The site on the clostridial protein GrdX posed a problem of mixed chemistry. Its helices displayed hydrocarbon side chains beside charged ones, while its loops exposed backbone groups that give up hydrogen bonds to water when covered. A 63-residue minibinder with three helices had to accommodate both kinds of surface.

Target sequence: MKTGEYTVITNNPYFLKEPVKGEIRYMNFPPMKILTEARDLIHKGYILITHPLVGGIKPNQTPYRTVILSAGPGPVDIDSVRVIGDSILIMEKFLKVKPIPPMADDIKKDLAFMDYTLIKEALESR

Starting binder sequence: MDEKEEEIIEEFLKLYKRIAKELRKLGYVVLSPAAAEARIRAYIRGIIPIDIFEILEKELEEQ

Here is the predicted structure of the unmutated complex.
Amino acid sequence: MKTGEYTVITNNPYFLKEPVKGEIRYMNFPPMKILTEARDLIHKGYILITHPLVGGIKPNQTPYRTVILSAGPGPVDIDSVRVIGDSILIMEKFLKVKPIPPMADDIKKDLAFMDYTLIKEALESR
Amino acid sequence: MDEKEEEIIEEFLKLYKRIAKELRKLGYVVLSPAAAEARIRAYIRGIIPIDIFEILEKELEEQ
């Protein structure tokens, strides 16, 4: 792990009211755009800390996507490039099969909280 | 076994049960609670299965 600093790219607004360690980059974008933003940083030398699609909910069944990157800029990490590229391709396939559904606000709040809690624990265990 | 990790998993699964019910009403095939638990536990521990893309491809085909 490079500098011990983390960058959290997310469209989950829960991160705006409950800080976690690291730099929060909130973007009110669809999940696919979060992945492409992470890819752009990876091409600048940021390194994936977590798999961009792994969680307890299938990628097309939540409106929220959060990616944790470690210190950059720097030399490009080839493994991160491969993982984010594959993740984008797989996300495209999920979205073609079925779009992310519109959901009631209380369900979206639970999804946001679940995403936040998972990310917070992942960061604190490091 | 980490007691805090177990509390997080319990909270996740309570919320997941309700969310999965709504997703099924909308015609989505969801992860079983056991599969969801395993994925969350691996994520918290920083363990990503080596065959994760094969796993995701199979989940995609389960529609």

All structures and outcomes came from comparing computed models of the interface, and none was measured. Each variant was built on the running best, initially the starting design. Target residues are identified as such, and all others belong to the binder.

## Variant 1: Glu22 and Ala36

With alanine in place of Glu22 and asparagine in place of Ala36, binding was predicted to be maintained. Ala22 still lay against target Ile107, suggesting that this contact needed no carboxylate. In helix 2, Asn36 exchanged packing on target Gly56 for a hydrogen bond to its backbone. Neither substitution was kept.

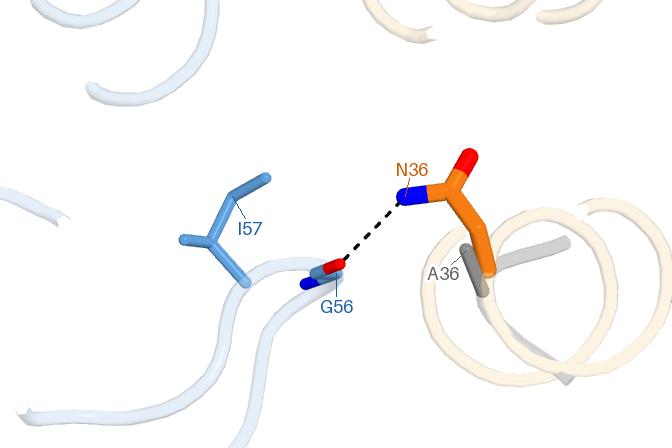
Asparagine (orange) in place of Ala36 (gray), with target Gly56 and Ile57 (blue). Each close-up shows one of several predicted models, with close polar atoms joined by dashes; only those that persist from model to model count as bonds in the text.

## Variant 2: Glu11 and Ile44

Isoleucine in place of Glu11, together with valine in place of Ile44, spared the predicted affinity. Ile11 only grazed target Phe113. The shorter Val44 drew back from target Leu118 and Glu121 and lost a backbone hydrogen bond to target Ser125. Shifts in packing elsewhere may have compensated, but the pair was not retained.

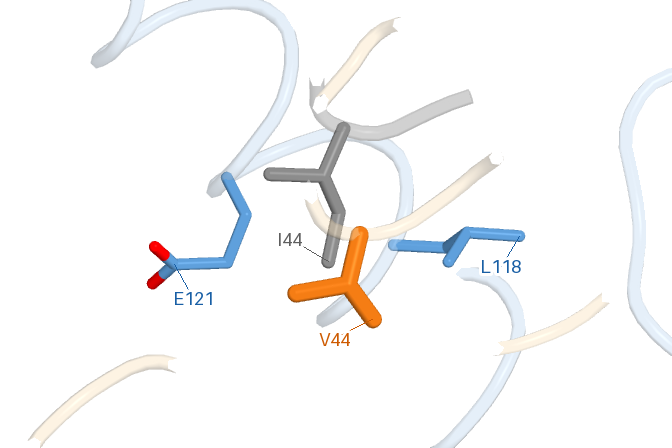
Valine in place of Ile44, with target Leu118 and Glu121.

## Variant 3: Glu59

Against the running best, glutamine in place of Glu59 tied on modelled binding. The neutral residue kept the packing and backbone hydrogen bond to target Lys58 and also reached target Phe94. A negative charge seemed unnecessary here, and the running best stood.

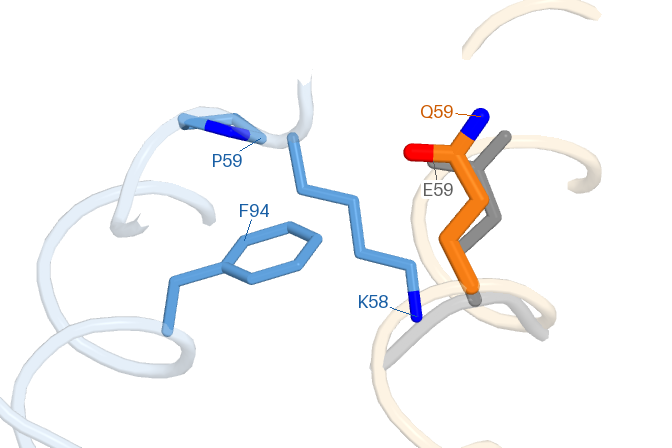
Glutamine in place of Glu59, with target Lys58, Pro59 and Phe94.

## Variant 4: Leu23 and Ala36

With glutamate in place of Leu23 and aspartate in place of Ala36, predicted binding was greatly reduced. The original residues had rested on target Gln61 and Gly56, respectively, but the variant could not be placed reliably. Stripping water from carboxylates is costly, which may explain the loss, although neither substitution could be blamed individually.

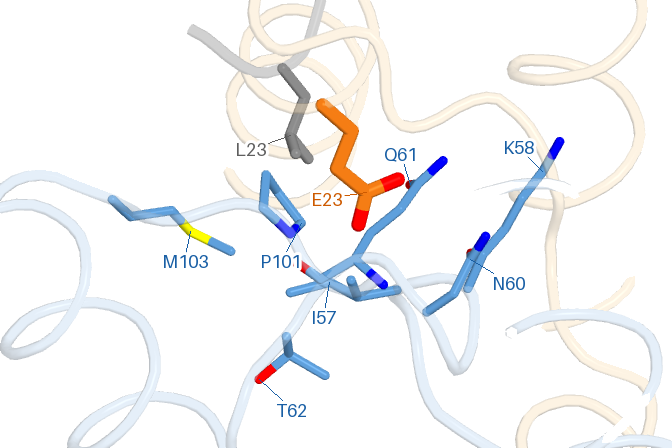
Glutamate in place of Leu23, laid onto the earlier design's pose, with target Gln61, Pro101 and Met103.

## Variant 5: Leu23

Arginine in place of Leu23 compromised the computed affinity. It preserved the packing on target Gln61, hydrogen-bonded to that residue's backbone and reached target Pro101 and Met103, while Ile19 lost touch with target Met114. The added contacts perhaps failed to repay the cost of bringing a charge among nonpolar side chains.

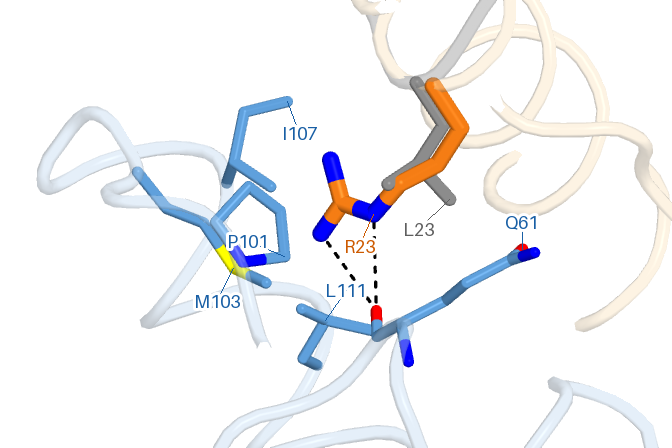
Arginine in place of Leu23, with target Gln61, Pro101 and Met103.

## Variant 6: Leu23 and Tyr28

Against the running best, asparagine in place of Leu23 with glutamate in place of Tyr28 lost heavily on predicted binding. Both original residues had touched target Gln61, and Tyr28 had also packed against target Lys98 and Pro101 and hydrogen-bonded to the backbone of target Pro99. No dependable arrangement emerged for the variant, plausibly because smaller polar groups could not replace that packing surface.

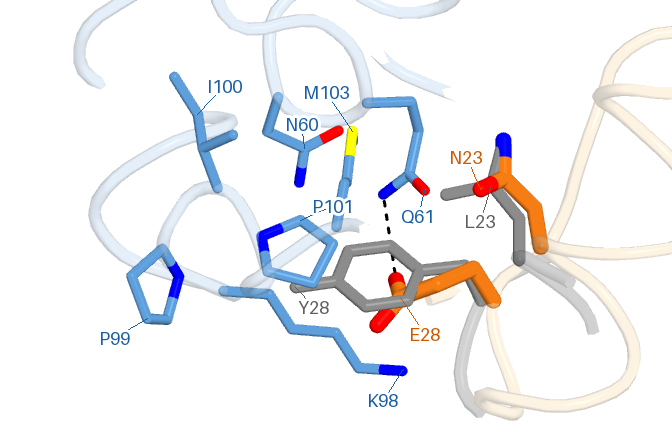
Asparagine in place of Leu23 and glutamate in place of Tyr28, with target Gln61, Lys98, Pro99 and Pro101.

## Variant 7: Asp2

With lysine in place of Asp2, binding was expected to be maintained. Aspartate had sat near the like charge of target Glu121, whereas lysine found no lasting partner. Any repulsion at this end of the chain was probably minor, and Asp2 stayed.

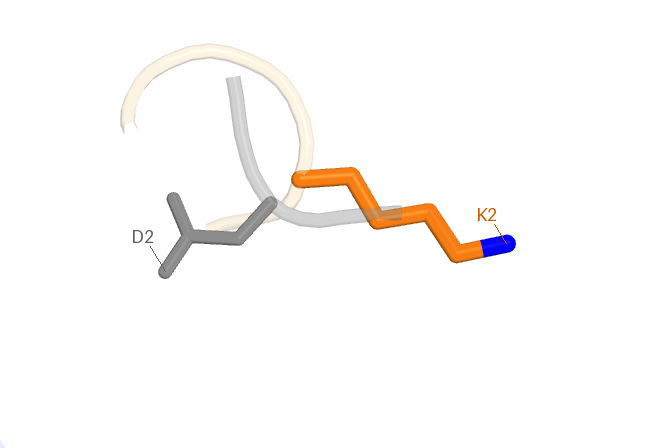
Lysine in place of Asp2, with no target residue near enough to draw.

## Variant 8: Ile40

Valine in place of Ile40 spared the modelled affinity. One carbon shorter, it lost target Gly55 and Gly56 but still met target Leu118, which suggested that this hydrocarbon contact sufficed. The substitution was not carried forward.

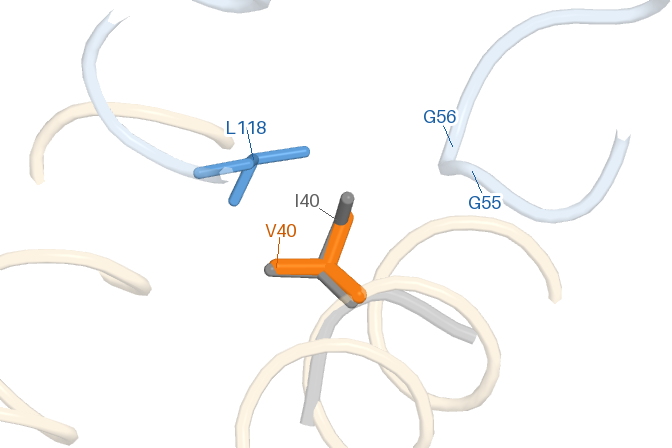
Valine in place of Ile40, with target Gly55, Gly56 and Leu118.

## Variant 9: Ala36 and Ile52

Against the running best, valine in place of Ala36 with glutamine in place of Ile52 tied on computed binding. Although larger, Val36 only brushed target Gly56, and position 52 moved from target Val54 to the more polar target His51. Glu59 lost its backbone hydrogen bond, possibly offset by new packing from Ile19 and Leu56. The pair was set aside.

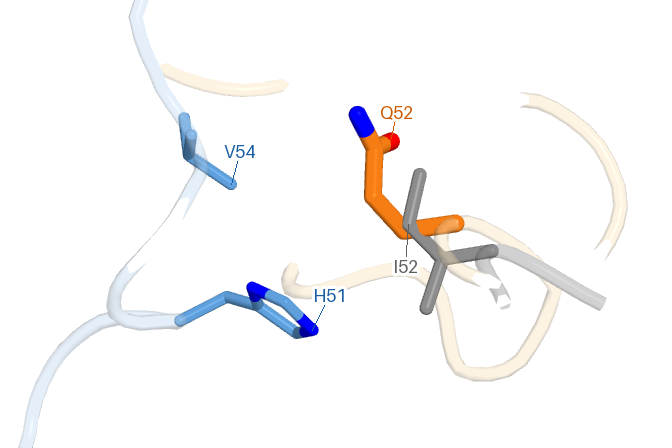
Glutamine in place of Ile52, with target His51 and Val54.

## Variant 10: Leu15 and Tyr43

With histidine in place of Leu15 and phenylalanine in place of Tyr43, predicted binding was maintained. His15 hydrogen-bonded to target Asp110 while still covering target Phe113 and Met114. Phe43 lost target Val54 but held target Thr50, Leu118, Ile119 and Ala122, so the tyrosine hydroxyl appeared dispensable. Neither substitution was adopted.

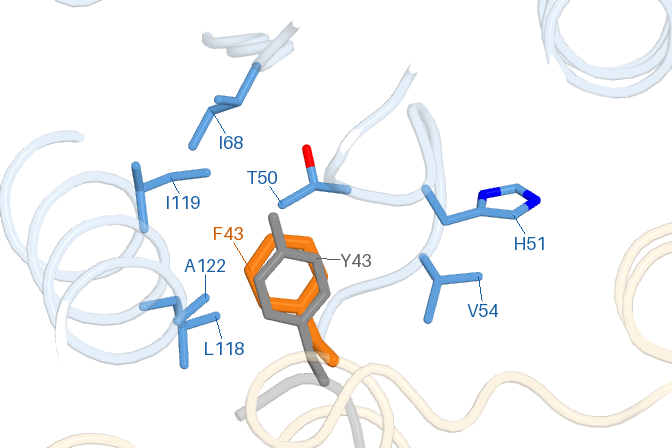
Phenylalanine in place of Tyr43, with target Thr50, Val54, Leu118, Ile119 and Ala122.

## Variant 11: Phe53

Leucine in place of Phe53 left the expected affinity about the same. It gave up target His51 but stayed against target Asp86 and Ile90, implying that an aliphatic group could do the ring's work. The running best was unchanged.

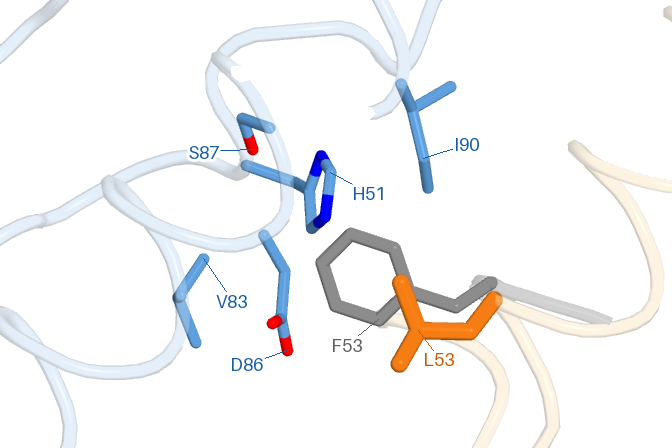
Leucine in place of Phe53, with target His51, Asp86 and Ile90.

## Variant 12: Glu57

Against the running best, lysine in place of Glu57 tied on predicted binding. The charge reversal removed a salt bridge to target Lys93 and supplied no stable contact. Salt bridges open to water often contribute little, as may have been the case here. Glu57 was retained.

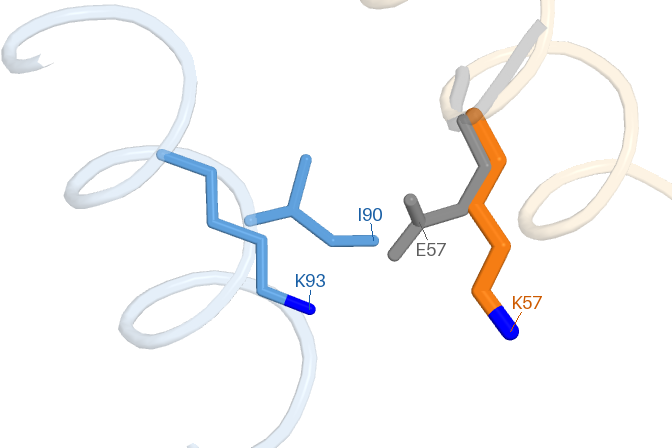
Lysine in place of Glu57, with target Ile90 and Lys93.

## Variant 13: Phe12 and Leu23

With glutamate in place of Phe12 and aspartate in place of Leu23, modelled binding was sharply reduced. Phe12 had covered target Gly56 and Met114, and Leu23 had met target Gln61, but the variant's placement was uncertain. Acids presumably suited these packing roles poorly, although the contribution of Phe12 was not isolated.

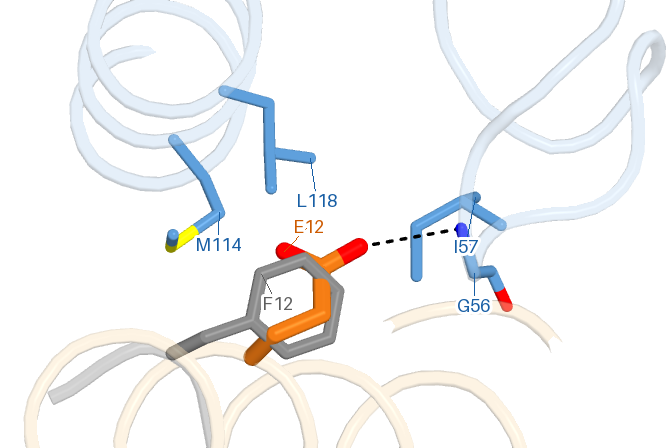
Glutamate in place of Phe12, with target Gly56, Ile57, Met114 and Leu118.

## Variant 14: Ile19 and Arg39

Valine in place of Ile19, together with glutamine in place of Arg39, boosted the predicted affinity. Val19 kept target Leu111 and traded target Asp110 and Met114 for target Ile107. Whereas Arg39 had hydrogen-bonded to the backbone of target Gly55, Gln39 bonded to that of target Gly56 and packed against target Val54 and Gly56.

A neutral amide may have satisfied this loop's backbone at a lower desolvation cost than arginine, but credit could not be divided between the substitutions. Both entered the running best.

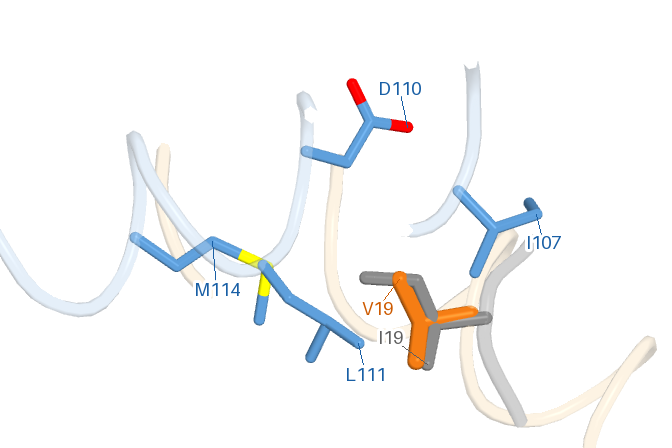
Valine in place of Ile19, with target Ile107, Asp110, Leu111 and Met114.

## Variant 15: Tyr43

Against the running best, leucine in place of Tyr43 won on computed binding and was carried forward. Leucine remained on target Leu118 and Ile119, giving up packing on target Thr50 and Ala122 and a hydrogen bond to that threonine. Meanwhile, Gln39 gained a hydrogen bond to the backbone of target Gly55, and Val19 shifted from target Ile107 to target Met114. The smaller side chain may have let helix 2 settle more favorably against the target loop.

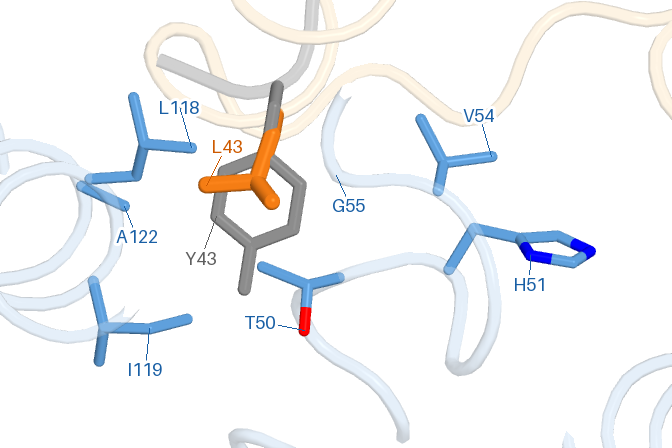
Leucine in place of Tyr43, with target Thr50, Leu118, Ile119 and Ala122.

## Variant 16: Glu59 and Leu60

With glutamine in place of Glu59 and alanine in place of Leu60, predicted binding was enhanced, and both were kept. Gln59 retained the backbone hydrogen bond to target Lys58 without packing against it. Ala60 still touched target Lys93 and Phe94 but fell short of target Val97.

These diminished contacts did not explain the gain. The earlier tie for Gln59 alone hinted at a role for Ala60, but that comparison had been made in a different background.

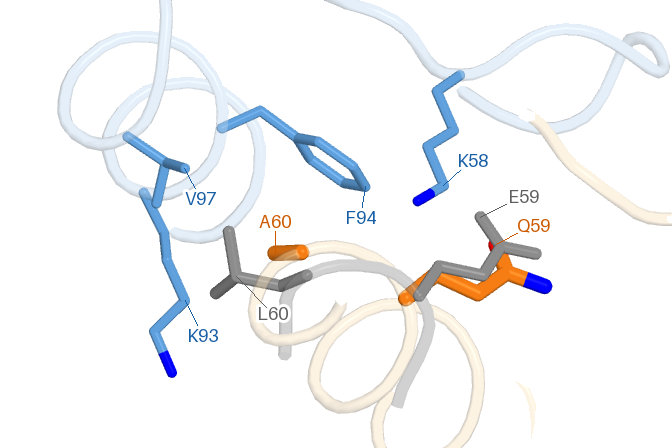
Glutamine in place of Glu59 and alanine in place of Leu60, with target Lys58, Lys93, Phe94 and Val97.

## Variant 17: Lys4 and Ala34

Arginine in place of Lys4, together with glutamate in place of Ala34, spared the modelled affinity. Arg4 reproduced the salt bridges to target Glu121 and Glu124, so either cation apparently served. Position 34 had no persistent target contact before or after, and the pair was not kept.

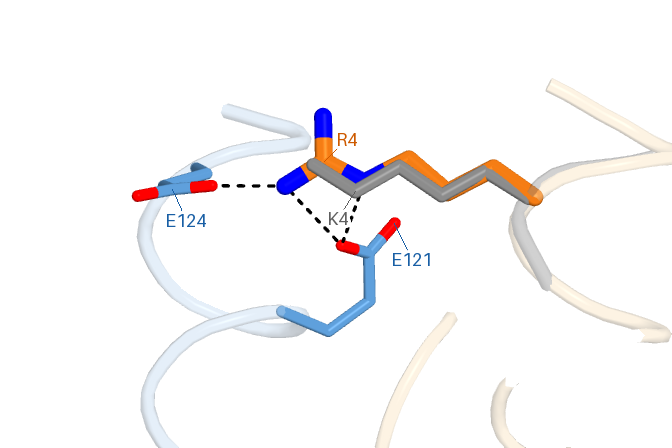
Arginine in place of Lys4, with target Glu121 and Glu124.

## Variant 18: Tyr28 and Ile52

Against the running best, glutamate in place of Tyr28 with alanine in place of Ile52 lost by a wide margin on predicted binding. Glu28 formed a salt bridge with target Lys98 and a hydrogen bond to target Gln61, but abandoned target Pro101 and the backbone of target Pro99. Ala52 kept target His51 and lost target Val54, while the salt bridges of Lys4 also disappeared. New polar contacts seemingly could not offset these losses, although neither substitution was tested alone.

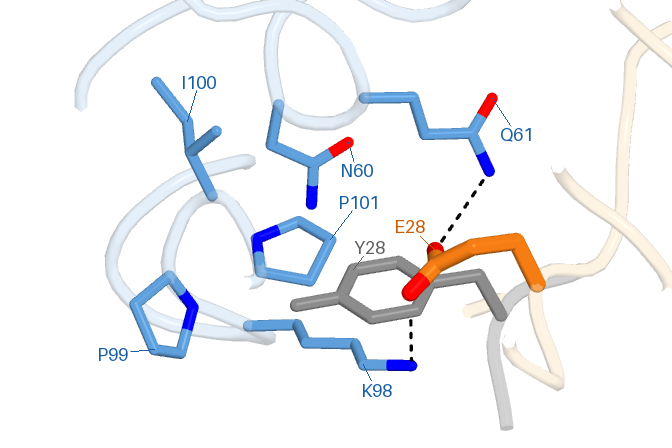
Glutamate in place of Tyr28, with target Gln61, Lys98, Pro99 and Pro101.

## The resulting interface

Variant 16 was the best design overall, with predicted binding far better than at the start. It carried Val19, Gln39, Leu43, Gln59 and Ala60.

Final binder sequence: MDEKEEEIIEEFLKLYKRVAKELRKLGYVVLSPAAAEAQIRALIRGIIPIDIFEILEKQAEEQ

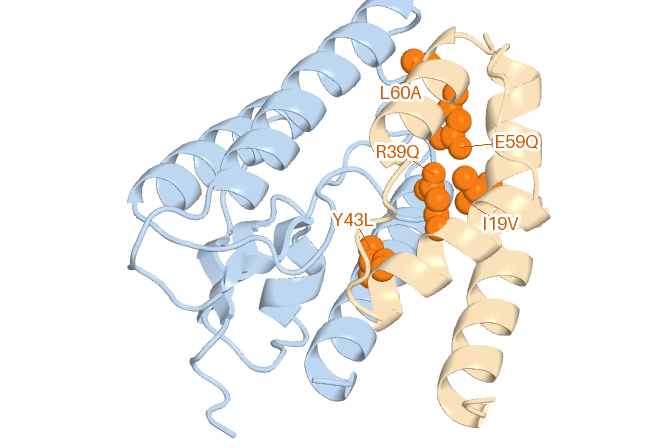
The whole final complex, with the target pale blue, the binder pale orange and side chains that differ from the start as orange spheres.

The predictions favored a largely nonpolar face, with Phe12, Leu15, Val19, Ile40 and Leu43 covering the target surface from Leu111 to Ile119. Leucine was preferred to tyrosine at position 43 and to arginine at position 23. Beside target Gln61 and Pro101, the favored arrangement combined Leu23 with aromatic Tyr28. The best model also offered a neutral amide, Gln39, to the backbone of target Gly55 and Gly56, and paired Gln59 with a small Ala60 in helix 3.

Charge could be reversed at positions 2 and 57, and smaller hydrophobic residues were tolerated at 40 and 53. The predictions argued against charged or polar residues at position 23 and, on the evidence of paired substitutions only, against acids at positions 12, 28 and 36.